User: The target is a DUF397 domain-containing protein from Nocardia.

Target sequence: MRSKWFKSSFSGSEHTCVEVRFAGDLVLVRDSKYLRDASNDPAAQPVIEVAAELWQVFLDLATGVEQGVFDGVPSVEVKGDGRVVLRAEDGTVLAYTSGEWDAFIAGIRSAEFCLVA

Starting nanobody, numbered sequentially along the chain: QVQLVESGGGLVQAGDSLRLSCAASGRTLSFYASGWFRQAPGKERERVASIILPGGRTDYADSVKGRFTISRDNAKRTLYLQMNTLKPEDTAVYYCAARAGLKKEYWGQGTQVTVSS

Structure prediction before any mutation:
């Protein structure tokens, strides 16, 4: 059984955002902006997968609590202008504006993305 | 491909300190579980110290608590073992081991530590 896609409560309901879905042993991440371009194929929407066991390591990378490059964990690159790029091992890339990312970080700090047993 | 190489071993006198380093080469990966092990001649390999993410919790064999400190720098892909107040009983080949992914373990070739009385 799959959970629904959700976003930080700090994201506006009308704004583009980081979307997350808990899918058993995987956590899925996508960019809500992808489908705003009508030329994009919904069946090809990029999704980054993170093993549930590694999810907290990713959240720690996102907030700067942890540093480094970990096998099975997307890299987090903060650009000089505040944009953020996530890169998965398989080459999948997600890019976020500073506003989208700040809302995601606020959600992390409010424990909105913790895996609950 | 990742390779682990230990350094910092040698011959010292009882009471001395040594700092072992374990450097990763090959792909740029950080370790979310890593540790130091040792094996004296004729004995089974024993765990000396470990660090496990998330949180970086450390654990030590009783025989080294208070004398040895494990630390890591995941951005530099380096694991350290600070060994203080060395005893002849600490004489062994010291190995580092690490996991960079859920299924892959890496082991170094070992570095000799010899503590004379």
């Amino acid at each position: 059984m799959r959970s629904k896609w959700f976003k930080s409560s700090f994201s506006g309901s009308e704004h583009t955002c980081v979307e997350v879905r808990f899918a058993g042993d995987l956590v899925l991440v996508r960019d809500s902006k992808y489908l705003r371009d009508a030329s994009n194929d919904p069946a090809a929407q990029p999704v980054i997968e993170v093993a549930a066991e590694l999810w907290q390591v990713f959240l720690d990378l996102a907030t700067g609590v942890e540093q480094g490059v970990f096998d099975g964990v997307p890299s987090v690159e903060v650009k000089g202008d505040g944009r953020v790029v996530l890169r998965a091992e398989d080459g999948t890339v997600l890019a976020y504006t500073s506003g989208e990312w700040d809302a995601f970080i606020a959600g992390i700090r409010s424990a909105e993305f913790c895996l609950v047993a | 491909q990742v390779q682990l190489v230990e350094s910092g071993g040698g011959l010292v006198q009882a009471g001395d300190s040594l700092r072992l380093s374990c450097a990763a080469s090959g792909r740029t990966l950080s370790f979310y579980a890593s540790g130091w092990f040792r094996q004296a001649p004729g004995k089974e390999r024993e765990r000396v110290a470990s660090i496990i993410l998330p949180g970086g919790r450390t654990d030590y064999a009783d025989s080294v608590k208070g004398r040895f400190t494990i630390s890591r720098d995941n951005a530099k892909r380096t694991l350290y073992l600070q060994m203080n107040t060395l005893k002849p009983e600490d004489t062994a080949v010291y190995y580092c081991a690490a996991r960079a992914g859920l299924k892959k373990e890496y082991w170094g070739q070992g570095t000799q530590v010899t503590v004379s009385s």

Every binding outcome here is a prediction from a modelled target-binder complex, not a measurement.

What does T28K/Y32R/P54K do to the nanobody?

Model: It is predicted to impair binding. In the starting design, our baseline, the binder's Y32 rests against target L54 and its P54 against target Q56, while T28 only grazes target V69. The mutant has no reliable pose. Long, charged side chains may suit these packing sites poorly, though no single mutation can be blamed.

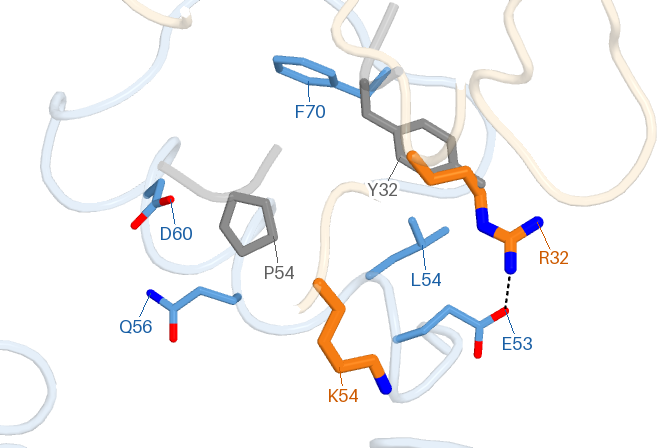
Y32R and P54K near target E53, L54, Q56 and D60, with old side chains gray, new ones orange and target residues blue. Throughout, dashed lines are the polar contacts of just the one model drawn; the text goes by what most predictions agree on, which may be fewer bonds.

User: How about T28I/G101D/L102D?

Model: This mutant is less likely to bind, by the model, and its placement is uncertain. In CDR3, L102 lies against target E53 and L54, and G101 brushes target D71. The aspartates could cost hydrophobic contact and bring negative charge close to acidic residues.

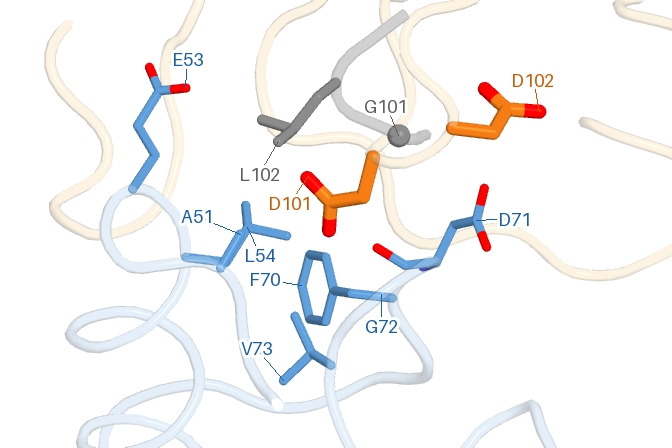
L102D and G101D overlaid on the baseline pose, near target E53, L54 and D71.

User: And S30D alone?

Model: Predicted binding is weaker. The binder's S30, in CDR1, sits against target G68 and F70 and hydrogen bonds with the backbone of V69. Aspartate may be harder to accommodate there in this baseline, but with no dependable pose the cause is unclear.

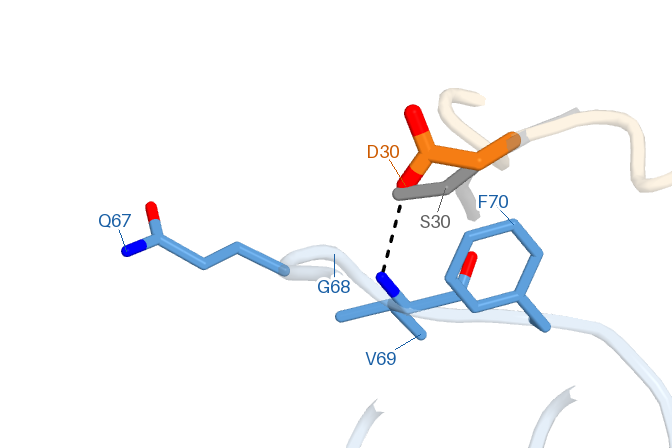
S30D beside target G68, V69 and F70.

User: What happens with T28K/S30P/A33Y?

Model: The model makes binding less likely and settles on no arrangement. Proline lacks a backbone NH and restricts the loop, which could disturb how position 30 pairs with target V69. T28 and A33 have little or no target contact to lose, but their larger replacements may also matter.

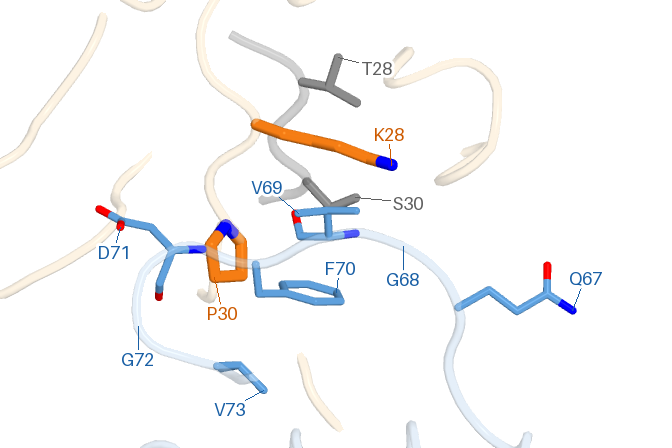
S30P and T28K superimposed on the baseline pose, by target residues Q67 to V73.

User: What about T28V/L53Y?

Model: It is predicted to bind more weakly. The binder's L53, in CDR2, nestles against target E66 and F70, where a tyrosine ring might be too bulky. That remains an inference, since the complex is unresolved and T28V comes along too.

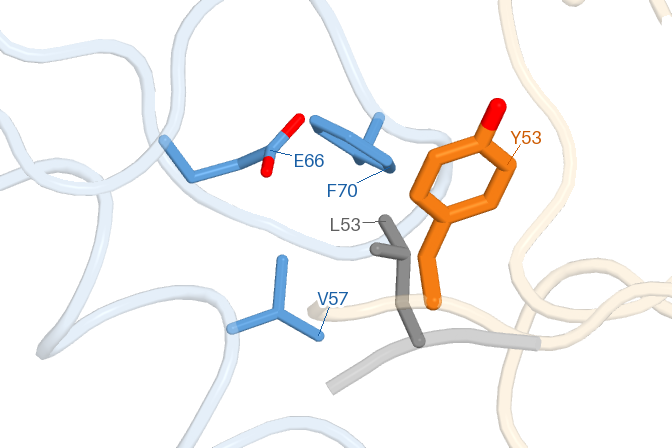
L53Y with target V57, E66 and F70.

User: How does S30R/R57S/R99K fare?

Model: These mutations are predicted to impair binding, leaving no trustworthy pose. Of the original binder residues, only S30 makes steady contact, with target G68 to F70. Arginine could crowd that loop, although indirect effects of the other mutations are possible.

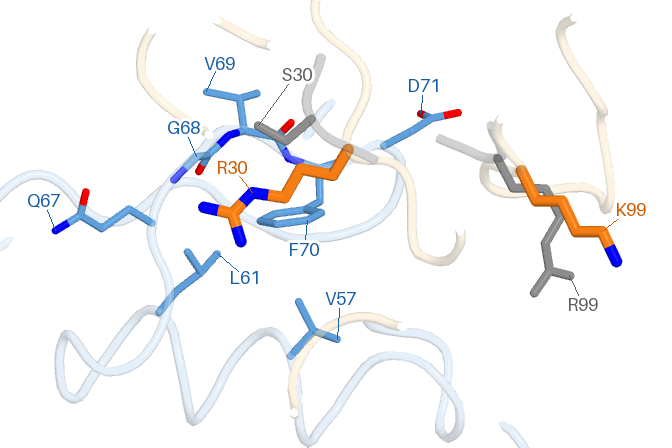
S30R and R99K laid over the baseline pose, with target V57, G68, V69 and F70.

User: And S30Y?

Model: Binding is less likely, by the model. A large ring replaces the small serine that hydrogen bonds to the backbone of target V69. Space there may be limited, though the mutant cannot be placed well enough to show a clash.

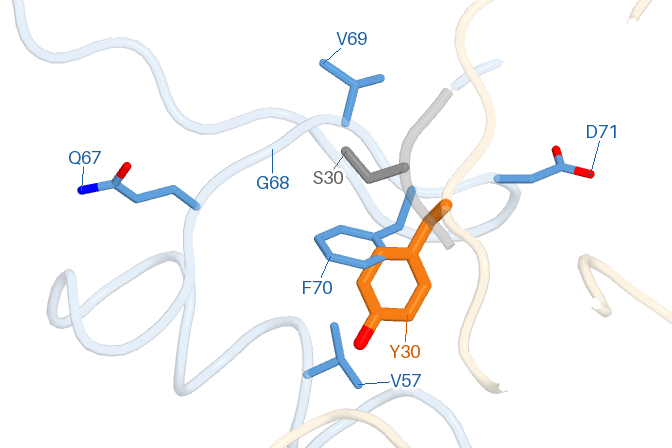
S30Y overlaid on the baseline pose, near target G68, V69 and F70.

User: What does S30G/L53Y/L102V do?

Model: The prediction is weaker binding, with no clear docking position. Glycine may loosen the loop beside target V69, tyrosine adds bulk by target E66 and F70, and valine has less reach toward target E53 and L54. Any of these could contribute.

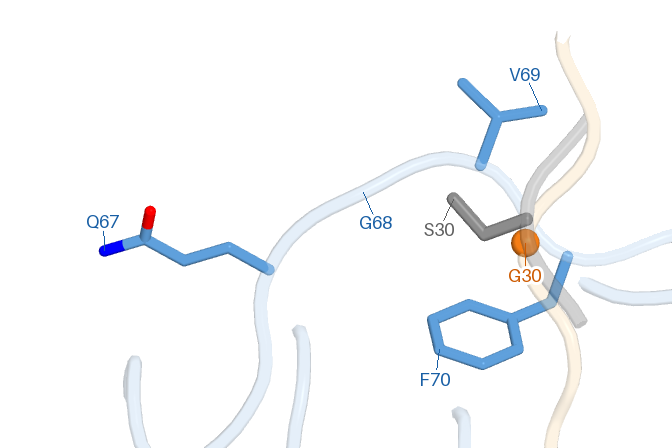
S30G next to target Q67, G68, V69 and F70.

User: Next, S30T/Y32F/L53Y?

Model: This mutant is predicted to bind more weakly and lacks a convincing pose. Threonine keeps a hydroxyl for the site by target V69, and phenylalanine keeps a ring for target L54. Every mutant so far with L53Y loses ground, but none tests it alone.

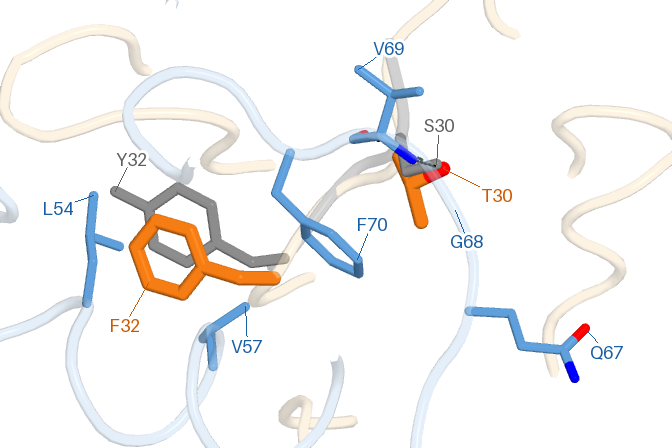
S30T and Y32F among target L54, V57, V69 and F70.

User: What about T28N/L53P/A100S?

Model: By the model, it is less likely to bind, and its orientation is uncertain. Proline may reshape CDR2 and give up leucine's contact with target E66 and F70. The binder's A100 bonds to target D71 through its backbone, which serine could in principle still do.

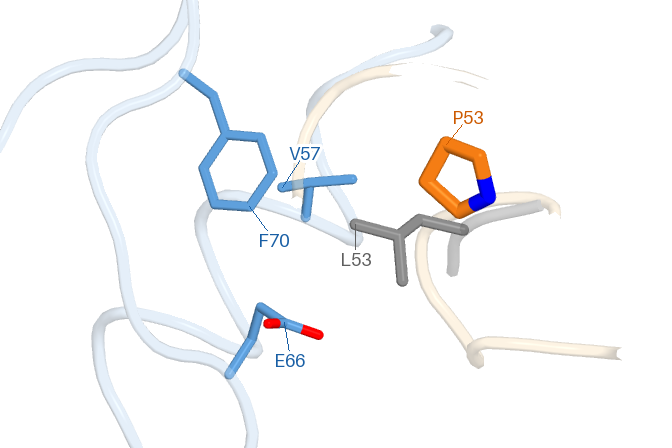
L53P superimposed on the baseline pose, near target V57, E66 and F70.

User: And L29P?

Model: It is predicted to impair binding. The binder's L29 leans on target D71, right beside the residue that pairs with target V69. Proline might distort this stretch of CDR1 while offering the aspartate no polar partner, but there is no firm pose to confirm that.

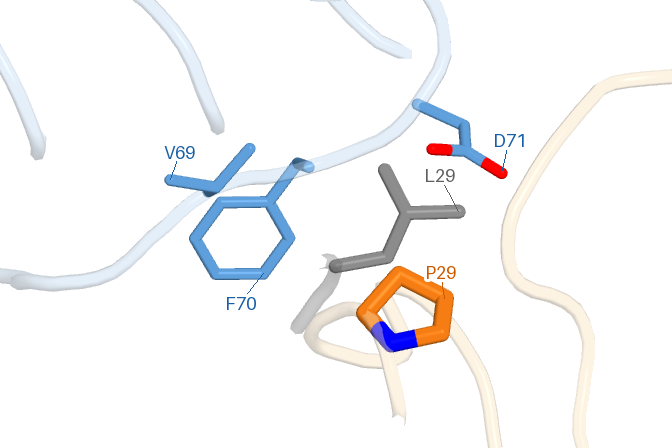
L29P with target V69, F70 and D71.

User: How does L29F/S30N/G101S do?

Model: Weaker binding is predicted, without a well-defined complex. Phenylalanine leaves a nonpolar group facing target D71, asparagine alters the residue bonded to target V69, and G101 hardly reaches the target. The contacts do not single out a cause.

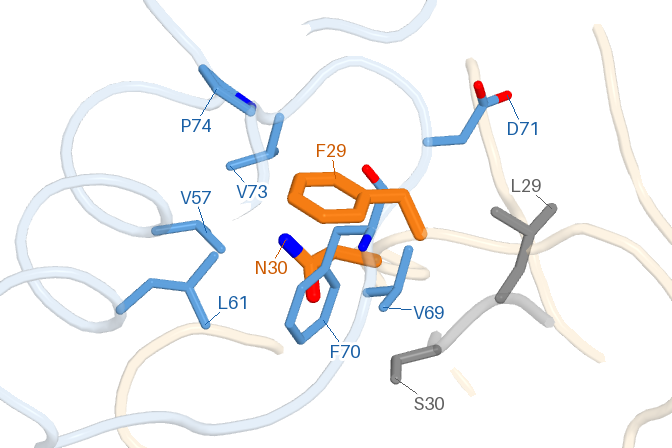
S30N and L29F laid over the baseline pose, near target V69, F70 and D71.

User: What happens with L29R/G56R/E105D?

Model: This mutant is predicted to bind more tightly and becomes the baseline. Where L29 simply rested on target D71, R29 forms salt bridges with target D71 and E89 and lies against V69. Binder position 56, previously without steady contact, now makes a salt bridge to target E66. The binder's Y32 also gains contact with target V73 and a hydrogen bond to the D71 backbone, while D105 stays off the interface. Matching acidic residues with arginines probably helps, though the credit cannot be divided.

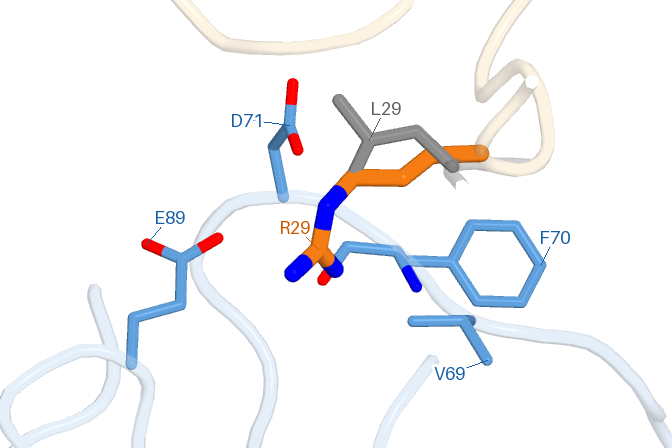
L29R with target V69, F70, D71 and E89.

User: What does F31K do to that baseline?

Model: It makes binding far less likely, by the model, and no reliable pose remains. The binder's F31 only skims target F70, so direct contact does not explain so large a drop. The ring may instead support the shape of CDR1.

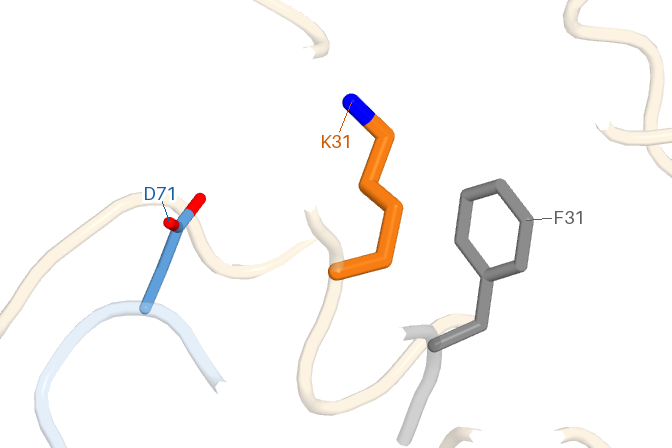
F31K near target D71.

User: And Y32L?

Model: It is predicted to improve binding greatly, so it joins the baseline. Y32 touches target L54, V57, F70 and V73 and hydrogen bonds to the D71 backbone. Leucine keeps only L54, V57 and F70, while the binder's R29 gains packing against target E89. A compact aliphatic side chain seems to fit this hydrophobic patch well enough to outweigh the lost hydrogen bond.

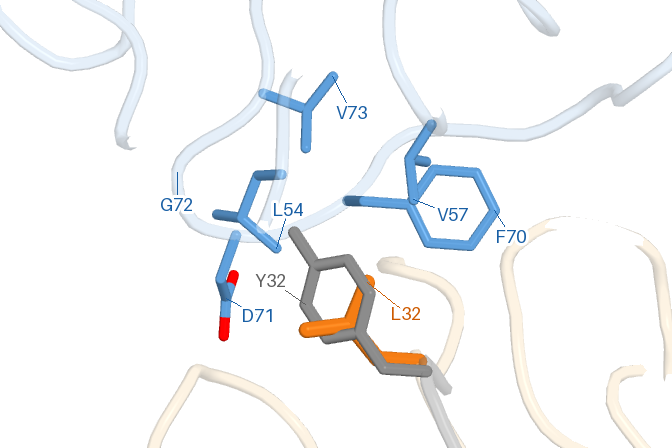
Y32L among target L54, V57, F70, D71 and V73.

User: What about R56Y?

Model: The mutant is predicted to bind more weakly, so arginine stays. R56 lies along target E66 and forms a salt bridge with it, whereas tyrosine makes no lasting contact. The binder's L32 also loses target V57. This suggests the charge pairing matters.

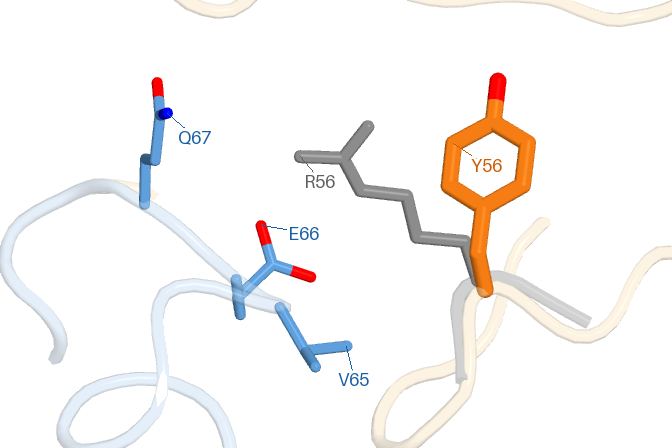
R56Y beside target V65, E66 and Q67.

User: How does R29N fare?

Model: Predicted binding is much weaker. R29 makes salt bridges to target D71 and E89 and a hydrogen bond to the F70 backbone. The shorter, neutral asparagine bonds to the backbone of target V69 instead. The binder's T28 and S30 find new hydrogen bonds, to target D71 and Q67 respectively, but its L32 loses target V57 and F70, and its P54 loses V57. Arginine probably both pairs with the acids and positions the loop for hydrophobic packing.

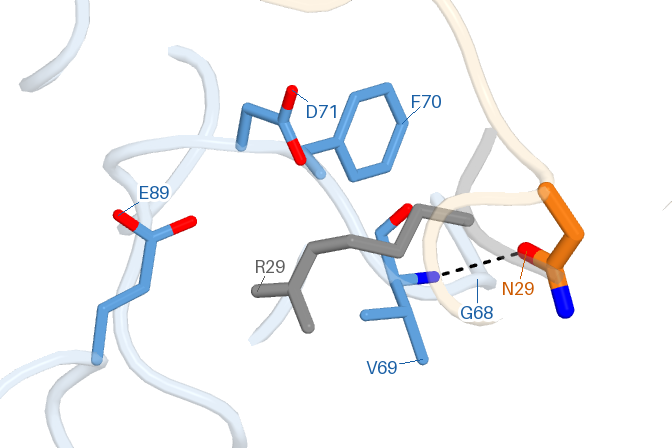
R29N with target V69, F70, D71 and E89.

User: And S30D/G101S?

Model: The pair is predicted to improve binding and is carried forward. D30 keeps serine's backbone pairing with target V69 and its contact with F70, and adds a hydrogen bond to the V69 backbone. S101, like glycine, only brushes target D71. Contact with target V57 passes from the binder's L32 to its L53.

Both mutations appeared earlier in mutants with weaker predicted binding, S30D on its own. The arginines and L32 may now seat the loop so that aspartate fits, or S101 may contribute; this pair cannot tell us which.

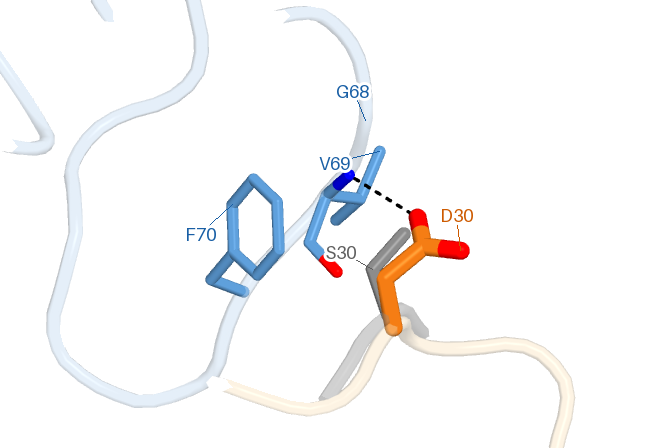
S30D beside target G68, V69 and F70.

User: What does P54D/R56N do?

Model: By the model, this mutant is far less likely to bind, and it has no dependable pose. The binder's P54 sits against target Q56 and V57, and its R56 pairs with target E66. The mutations put a negative charge at a packing site and remove the positive partner of E66, and either could hurt.

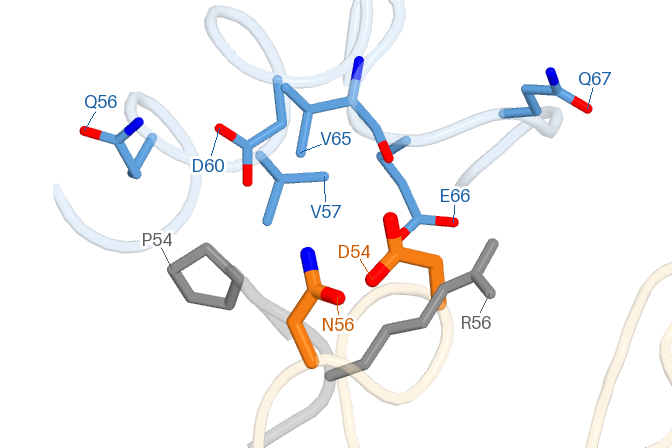
P54D and R56N overlaid on the baseline pose, near target Q56, V57, D60 and E66.

User: Which design is best overall, and what does this target want?

Model: The best carries L29R/S30D/Y32L/G56R/G101S/E105D. It is predicted to bind far more tightly than the start, with a confidently modelled interface.

Final sequence: QVQLVESGGGLVQAGDSLRLSCAASGRTRDFLASGWFRQAPGKERERVASIILPGRRTDYADSVKGRFTISRDNAKRTLYLQMNTLKPEDTAVYYCAARASLKKDYWGQGTQVTVSS

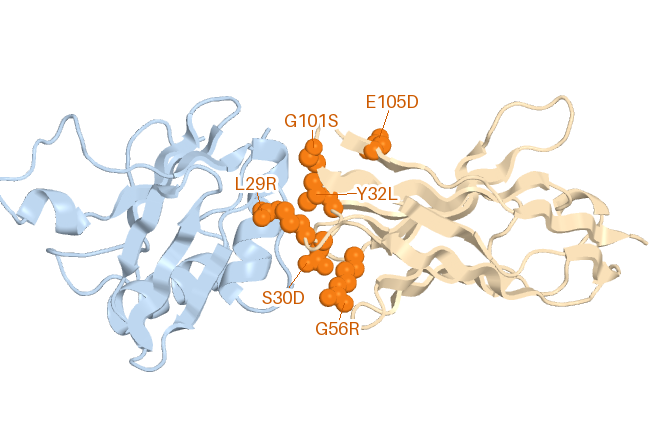
The whole final complex, with the target pale blue, the binder pale orange and side chains that differ from the start as orange spheres.

The predictions favor long, positive side chains facing the target's acidic residues: R29 for target D71 and E89, and R56 for target E66, with the unmutated R27 also pairing with D71. They favor compact nonpolar residues around the hydrophobic patch, especially L32 against target L54 and F70. The binder's L53, P54 and L102 complete that packing, although their replacements are only tested in combinations.

Binder position 30 pairs with the backbone of target V69, and serine or, in the later background, aspartate suits it. F31 is worth keeping despite its minimal contact. The predictions argue against neutral replacements for R29 or R56, proline at 29, lysine at 31 and tyrosine at 30, and more tentatively against tyrosine at 53 or charged residues at 32, 54 and 102.